# Fitting a minibinder to a MarR family regulator

How can a small protein grip a helix whose nonpolar side chains lie among charged and polar ones? Burying nonpolar surface is favorable, but polar groups that lose their water need new partners. That is the problem at this site on a MarR family winged helix-turn-helix transcriptional regulator from Limosilactobacillus. All structures and changes in binding here are predicted, not measured.

Target sequence: MTYLDQWFVYTNRQLAMKKEIEQAIQRVEGSTLTLNEFLLLYFLDQTADHRIMQNDLQDKLHLSASAVSRMITKLEAKDCGVIEKVACSTDKRATYIVLTTRGEELLKNVLQEVEVSLAKYKDFLK

Starting binder, 64 residues: SAIEELQAAFAEAKAQGLIEESMDEDYKMRMTAYQGSDDPKRKQMLLMSAKRAFKRYLKEKANQ

The two are predicted to dock like this:
């Protein structure tokens, strides 16, 4: 097996898991999240102070500034309401993105459902 | 225990003819995932997901 053959084995496995995660997101009642929107919420939850600056999301998600800005606008909108912007008290030019209570509850439910979907890949994910 | 309560409730619903084949397959998949984990934190996540899926199914069935 060549290194390219091995790369395709890993890539195909990752694509299959991505599809499973996307399906899990859609099974959660009230979830209209795309994979990237879910990952945005996940990264917010993983930070020590549960907040992140928009530029850091660009790097984490490997997305353009405009793509991240559109996602934030959708997720902050009243009909979604899973994140909000907060000003930094020590630097008024800095704006953080944080989870709302609704966002925390949605993320918890999606994480639980994603765990179901990834269980069949446990040996690959160890 | 919470897992025994879920298993009993599902079995009762199935005995009453309330469980369609697709839901039975979904439940079996979730129980396989639950039983295949040795990690208590992961087991709790899998249990909560299974409970939510079953409760949602029953709610939707009652509205038909």
């Amino acid at each position: 097996m060549t290194y390219l053959d091995q790369w395709f084995v890993y890539t195909n496995r990752q694509l299959a898991m991505k599809k499973e995660i996307e399906q899990a997101i859609q099974r959660v009642e009230g979830s209209t999240l795309t994979l990237n929107e879910f990952l945005l919420l996940y990264f917010l939850d993983q930070t020590a102070d549960h907040r992140i600056m928009q530029n850091d999301l660009q790097d984490k998600l490997h997305l353009s500034a405009s793509a991240v800005s559109r996602m934030i606008t959708k997720l902050e909108a009243k009909d979604c309401g899973v994140i909000e912007k907060v000003a930094c008290s020590t630097d008024k030019r800095a704006t953080y993105i944080v989870l709302t209570t609704r966002g925390e509850e949605l993320l918890k439910n999606v994480l639980q459902e994603v765990e179901v979907s990834l269980a069949k890949y446990k040996d690959f994910l160890k | 225990s919470a897992i025994e309560e879920l298993q009993a409730a599902f079995a009762e619903a199935k005995a009453q003819g309330l469980i369609e084949e697709s839901m039975d397959e979904d439940y079996k998949m979730r129980m396989t995932a639950y039983q295949g984990s040795d990690d208590p934190k992961r087991k709790q996540m899998l249990l909560m997901s299974a409970k939510r899926a079953f409760k949602r199914y029953l709610k939707e069935k009652a509205n038909q």

Each step mutates the parent, meaning the best binder so far, and is judged against it.

## Step 1: G36Q and S49M

Problem: What happens when binder Gly36 in helix 2 becomes glutamine and Ser49 in helix 3 becomes methionine?

Solution: The pair is expected to hurt. In the parent, Gly36 makes a backbone hydrogen bond to target Lys122, while Ser49 rests against target Gln112 and hydrogen-bonds to Glu113. The variant has no reliable modelled placement. Crowding is plausible, but neither mutation can be blamed alone.

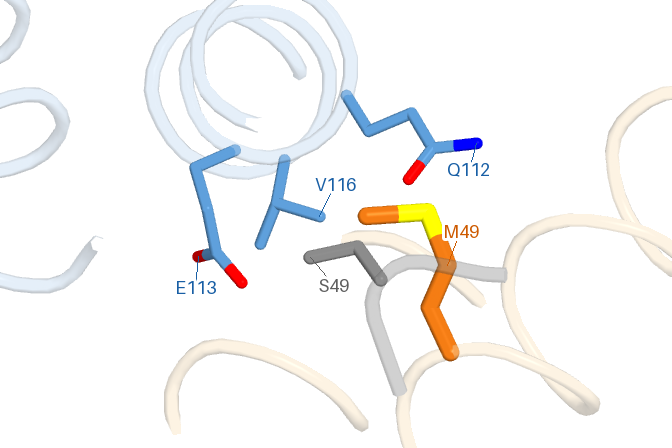
S49M near target Gln112, Glu113 and Val116, with the old side chain gray, the new one orange and target residues blue. Each close-up shows one of several predicted models, with close polar atoms joined by dashes; only those that persist from model to model count as bonds in the text.

## Step 2: A33F

Problem: How does phenylalanine fare in place of binder Ala33 in helix 2?

Solution: It is expected to hurt. Alanine only grazes target Ala119, and with phenylalanine the binding geometry becomes uncertain. A light contact need not mean there is room for a ring.

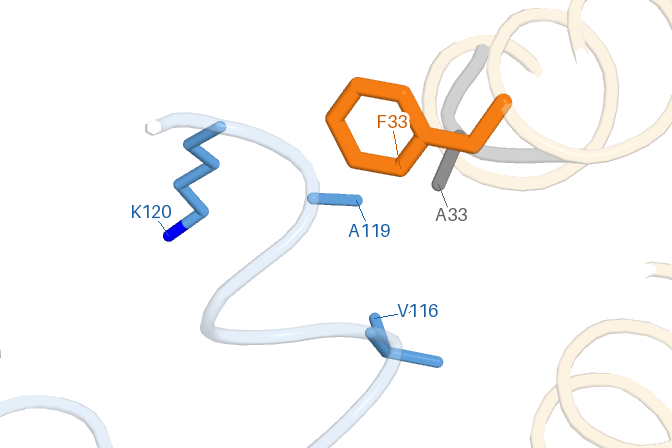
A33F beside target Val116, Ala119 and Lys120.

## Step 3: L46Y

Problem: What follows from replacing binder Leu46 in helix 3 with tyrosine?

Solution: This mutation is expected to help, and it is carried forward. Leucine lies against target Glu115 and Val116. Tyrosine keeps both contacts and also reaches Ala119, so the longer, flatter side chain probably covers more of the target helix.

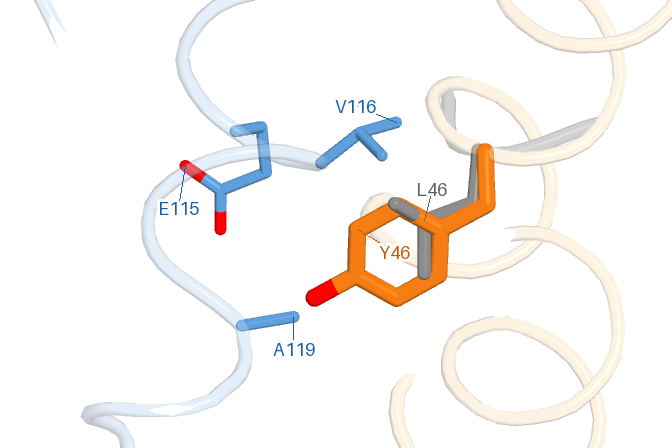
L46Y beside target Glu115, Val116 and Ala119.

## Step 4: R30F and M45F

Problem: What if binder Arg30 in helix 2 and Met45 in helix 3 both become phenylalanine?

Solution: Together they are expected to hurt badly. Arg30 forms a salt bridge with target Glu113, despite the like charge of target Arg27 nearby. Met45 nestles against target Leu111, Gln112 and Glu115. The variant cannot be placed with confidence, which could reflect the lost charge, the rigid rings or both.

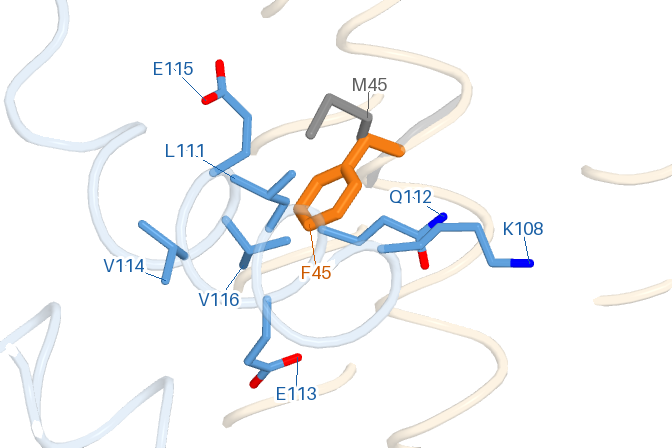
M45F laid onto the parent's pose, among target residues including Leu111, Gln112 and Glu115.

## Step 5: R30E and M45D

Problem: How do acids fare at the same two binder positions?

Solution: They are expected to hurt greatly, and no dependable complex emerges. In the parent's arrangement, binder Glu30 would face target Glu113, and binder Asp45 would approach target Glu115. Repulsion is plausible at either position, though this step cannot separate them.

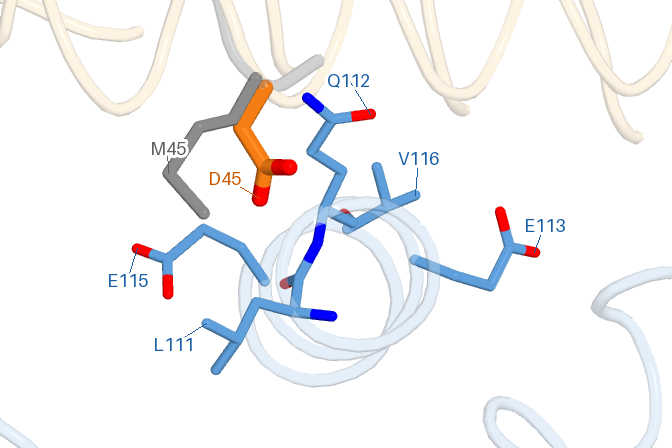
M45D laid onto the parent's pose, near target Leu111, Gln112, Glu113, Glu115 and Val116.

## Step 6: R30H

Problem: What does histidine do in place of binder Arg30?

Solution: This single mutation is expected to hurt severely, leaving the binder's position unresolved. Histidine is shorter and mostly uncharged at neutral pH, so it probably cannot reproduce the salt bridge to target Glu113.

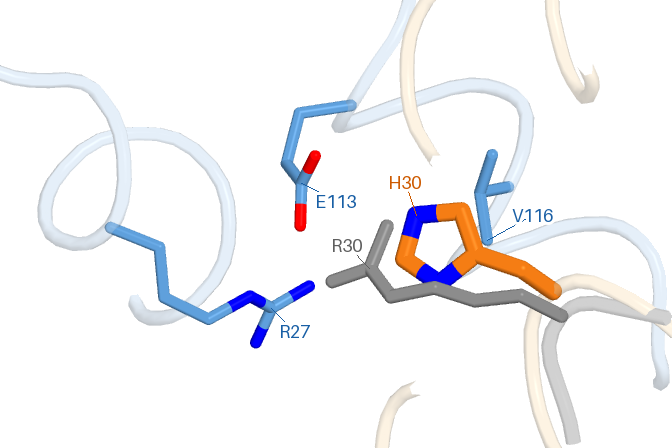
R30H near target Arg27, Glu113 and Val116.

## Step 7: Y46L and R56Q

Problem: What happens if binder Tyr46 returns to leucine while Arg56, farther along helix 3, becomes glutamine?

Solution: The combination is expected to hurt. The parent's Tyr46 reaches target Ala119, and its Arg56 hydrogen-bonds to the backbone of target Arg27 and touches Glu29. The variant's contacts are uncertain. Undoing the earlier gain may account for the loss, so the effect of R56Q remains unknown.

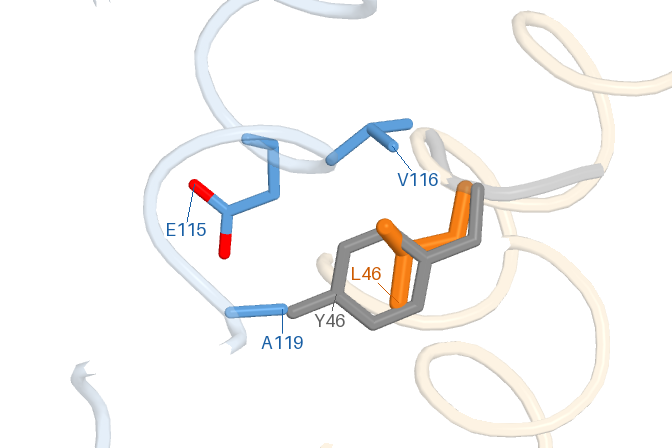
Y46L beside target Glu115, Val116 and Ala119.

## Step 8: Y46T and R52I

Problem: How does binder helix 3 respond to threonine at position 46 and isoleucine at 52?

Solution: These mutations are expected to hurt, and they yield no trustworthy pose. They remove both the tyrosine ring and the arginine that hydrogen-bonds to target Asn109 and Gln112. Both replacements also branch at the beta carbon, which can be awkward in a helix. Any of these changes could contribute.

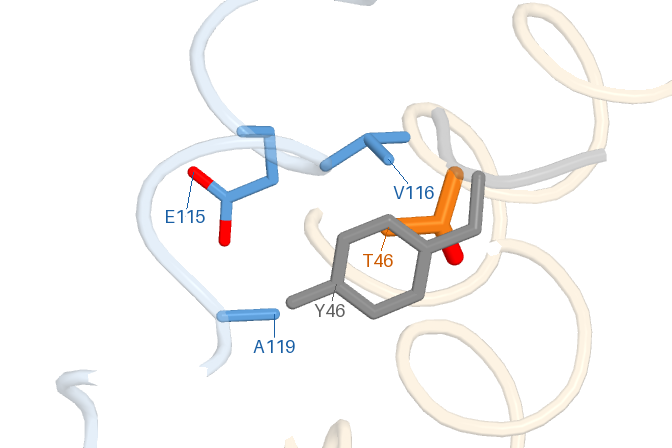
Y46T beside target Glu115, Val116 and Ala119.

## Step 9: R30Y

Problem: What is the effect of tyrosine in place of binder Arg30?

Solution: It is expected to hurt a great deal, with no clear binding geometry. A hydroxyl could in principle hydrogen-bond to target Glu113, but the neutral, rigid ring seems a poor substitute for a flexible cation.

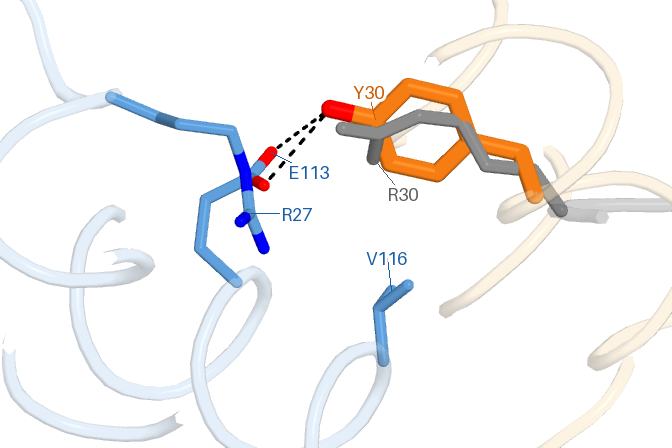
R30Y near target Arg27, Glu113 and Val116.

## Step 10: R30E

Problem: What if binder Arg30 becomes glutamate while Met45 stays?

Solution: The charge reversal alone is expected to hurt badly, and the variant has no convincing placement. An acid might attract target Arg27, but turning the salt bridge with target Glu113 into a repulsion appears to matter more.

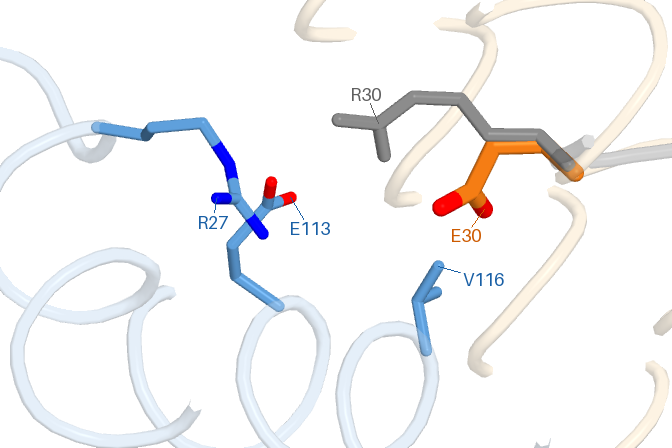
R30E laid onto the parent's pose, near target Arg27, Glu113 and Val116.

## Step 11: S49A

Problem: What comes of changing binder Ser49 in helix 3 to alanine?

Solution: This is expected to help greatly, and the variant becomes the parent. Alanine still touches target Gln112 but gives up the hydrogen bond to Glu113, and binder Met48 loses its contact with Gln112. The contacts therefore do not explain the gain. Alanine may stabilize the helix and avoid the cost of stripping water from a hydroxyl, without the bulk of the methionine tried earlier.

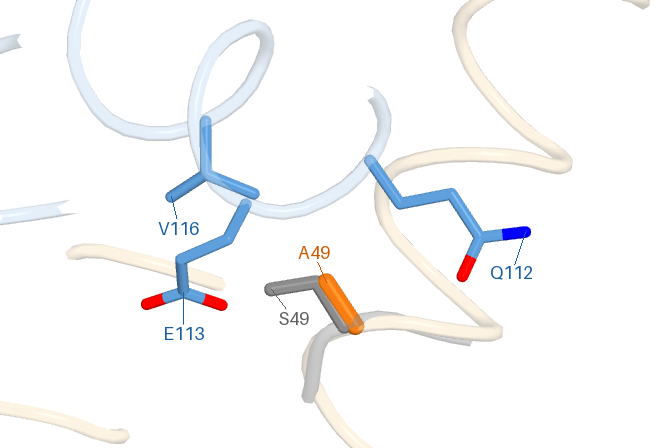
S49A near target Gln112, Glu113 and Val116.

## Step 12: M23Q and R42Q

Problem: How does glutamine fare at both binder Met23 in helix 2 and Arg42 in helix 3?

Solution: The pair is expected to help, and both mutations are kept. Position 23 has no lasting target contact before or after. Position 42 stays against target Glu115, exchanging a salt bridge for a hydrogen bond.

Elsewhere, binder Arg30 gains contact with target Val116, and binder Met48 regains target Gln112. Binder Gly36 lets go of target Lys122, while binder Arg56 loses its hydrogen bond to target Arg27 and its contact with Glu29. The interface may be settling into a better fit, but neither mutation can take sole credit.

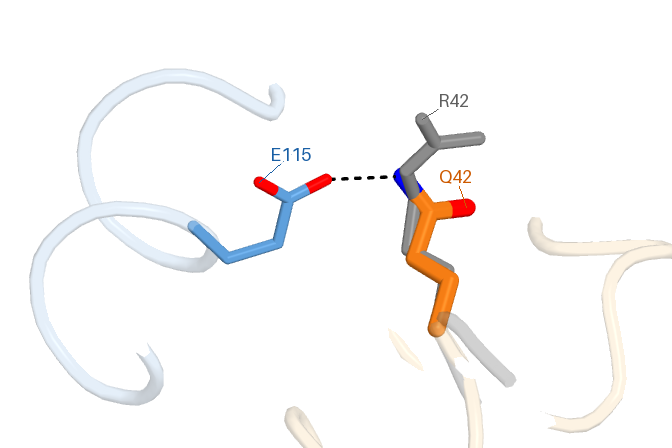
R42Q beside target Glu115.

## Step 13: M48S and R52S

Problem: What happens when binder Met48 and Arg52 in helix 3 both become serine?

Solution: Shortening both is expected to hurt. Ser48 merely brushes target Gln112, and Ser52 loses arginine's hydrogen bonds to target Asn109 and Gln112. Binder Arg56 gains a salt bridge with target Glu113, apparently too little to compensate.

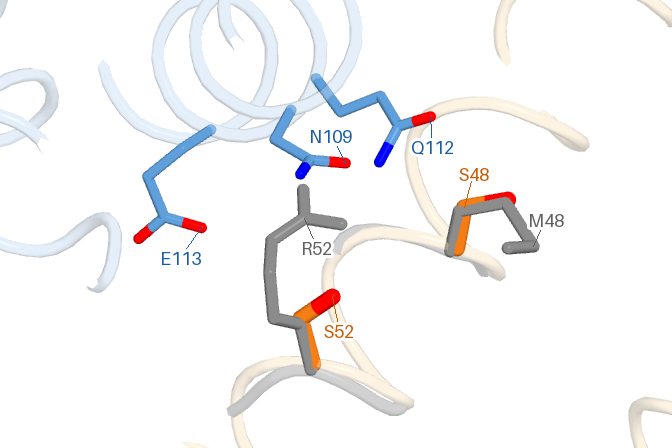
R52S and M48S near target Asn109, Gln112 and Glu113.

## Step 14: M48T

Problem: How does threonine compare with methionine at binder position 48?

Solution: The swap is expected to hurt. Threonine still contacts target Gln112, and binder Gly36 recovers its backbone hydrogen bond to target Lys122, so the contacts offer no clear explanation. Threonine's shorter reach or weaker preference for helices may be responsible.

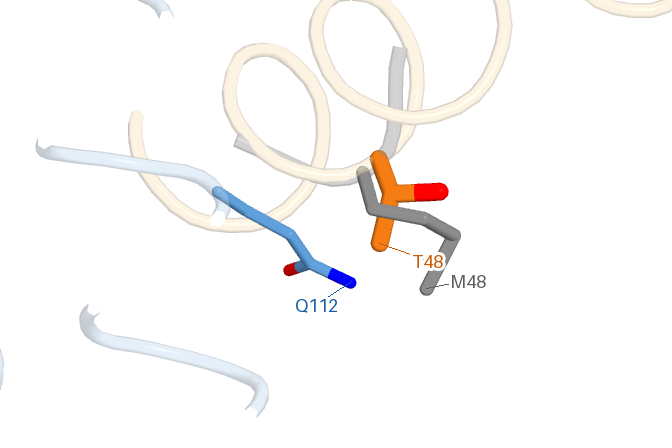
M48T beside target Gln112.

## Step 15: R30A

Problem: What follows from trimming binder Arg30 to alanine?

Solution: The trim is expected to hurt. Alanine still touches target Val116 but cannot pair with Glu113. Binder Arg52 takes up that salt bridge and loses its hydrogen bond to the backbone of target Asn109, while binder Ala49 parts from target Gln112. This suggests that Arg30 also leaves Arg52 free to serve its own partners.

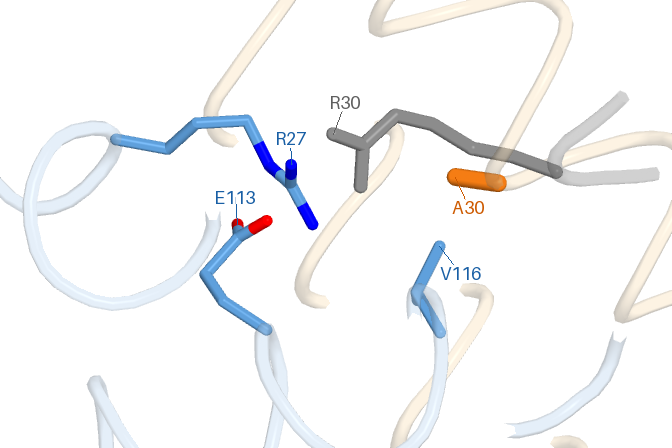
R30A near target Arg27, Glu113 and Val116.

## Step 16: M45K

Problem: What does lysine do in place of binder Met45?

Solution: It is expected to hurt severely, and the complex is no longer reliably modelled. Although target Glu115 offers an opposite charge, methionine also lies against target Leu111 and Gln112. Partly burying a charge there probably costs more than pairing could repay.

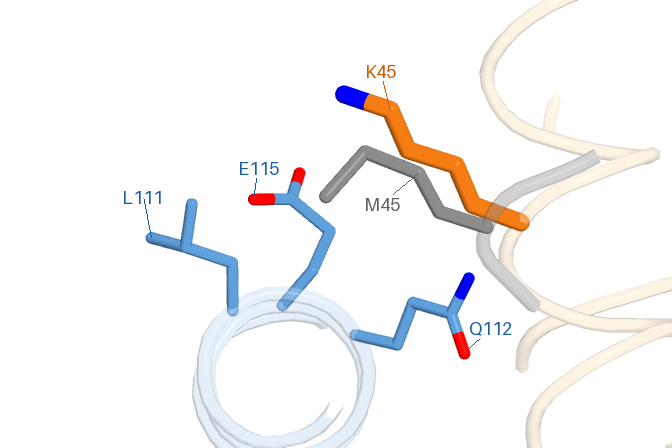
M45K near target Leu111, Gln112 and Glu115.

## Step 17: R30H

Problem: How does histidine fare at binder position 30 now that the parent carries Gln23, Gln42 and Ala49?

Solution: Once more it is expected to hurt badly. Histidine touches target Val116 and hydrogen-bonds to Glu113, but the salt bridge is gone. Binder Asp26 pairs with target Arg27 while nearing the like charge of Glu113. Binder Ala33 gains contact with target Val116, and binder Met45 loses target Leu111. Since alanine costs less, the ring may disturb the fit in addition to removing the charge.

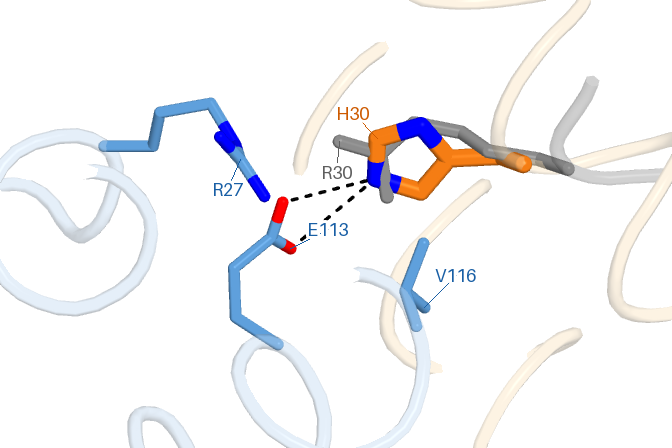
R30H beside target Arg27, Glu113 and Val116.

## Step 18: Q42E

Problem: What if binder Gln42 becomes glutamate?

Solution: This mutation is expected to hurt greatly, leaving no well-defined pose. Glutamine hydrogen-bonds to target Glu115. Glutamate has nearly the same shape but replaces the amide donor with a negative charge, which probably repels that acid.

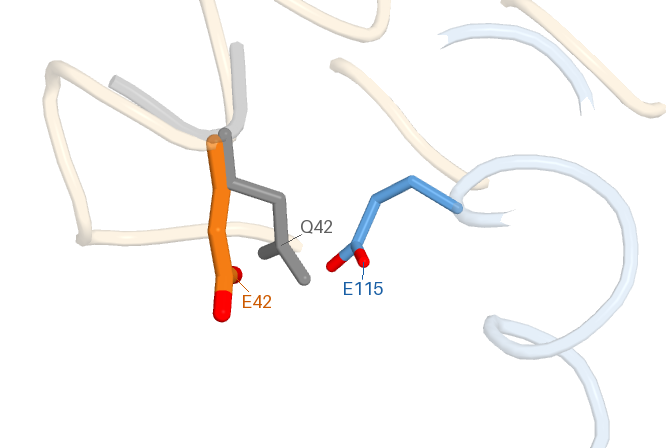
Q42E beside target Glu115.

## The resulting design

The best design comes from step 12 and carries M23Q, R42Q, L46Y and S49A. It is predicted to bind far better than the start, with a confidently modelled interface.

Final sequence: SAIEELQAAFAEAKAQGLIEESQDEDYKMRMTAYQGSDDPKQKQMYLMAAKRAFKRYLKEKANQ

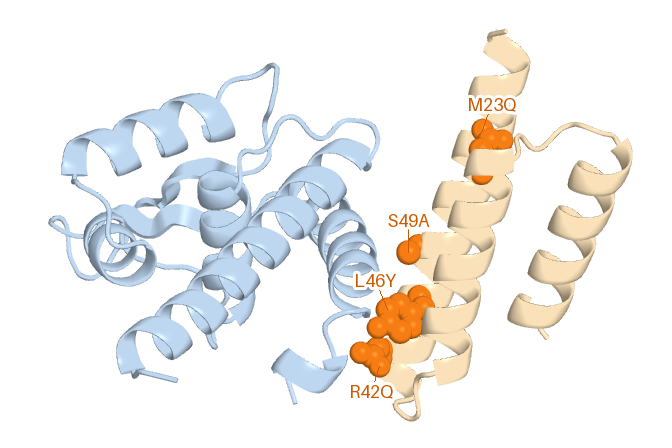
The whole final complex, with the target pale blue, the binder pale orange and side chains that differ from the start as orange spheres.

## What this target wants

The predictions favor an interface carried by binder helix 3, supported from helix 2 by Arg30, which pairs with target Glu113 and outperforms every replacement tried. They favor flexible, nonpolar Met45 against target Leu111, Gln112 and Glu115, aromatic Tyr46 reaching target Val116 and Ala119, and long Met48 and small Ala49 against target Gln112.

Around this core, they favor binder Arg52 hydrogen-bonding to target Asn109 and Gln112, and neutral binder Gln42 beside target Glu115, although Arg52 is tested, and Gln42 introduced, only in double mutations. At the edge, binder Lys59 forms an untested salt bridge with target Glu29.

On the binder, the predictions disfavor acids at 30 and 42, rings at 30, phenylalanine at 33, lysine at 45 and threonine at 48.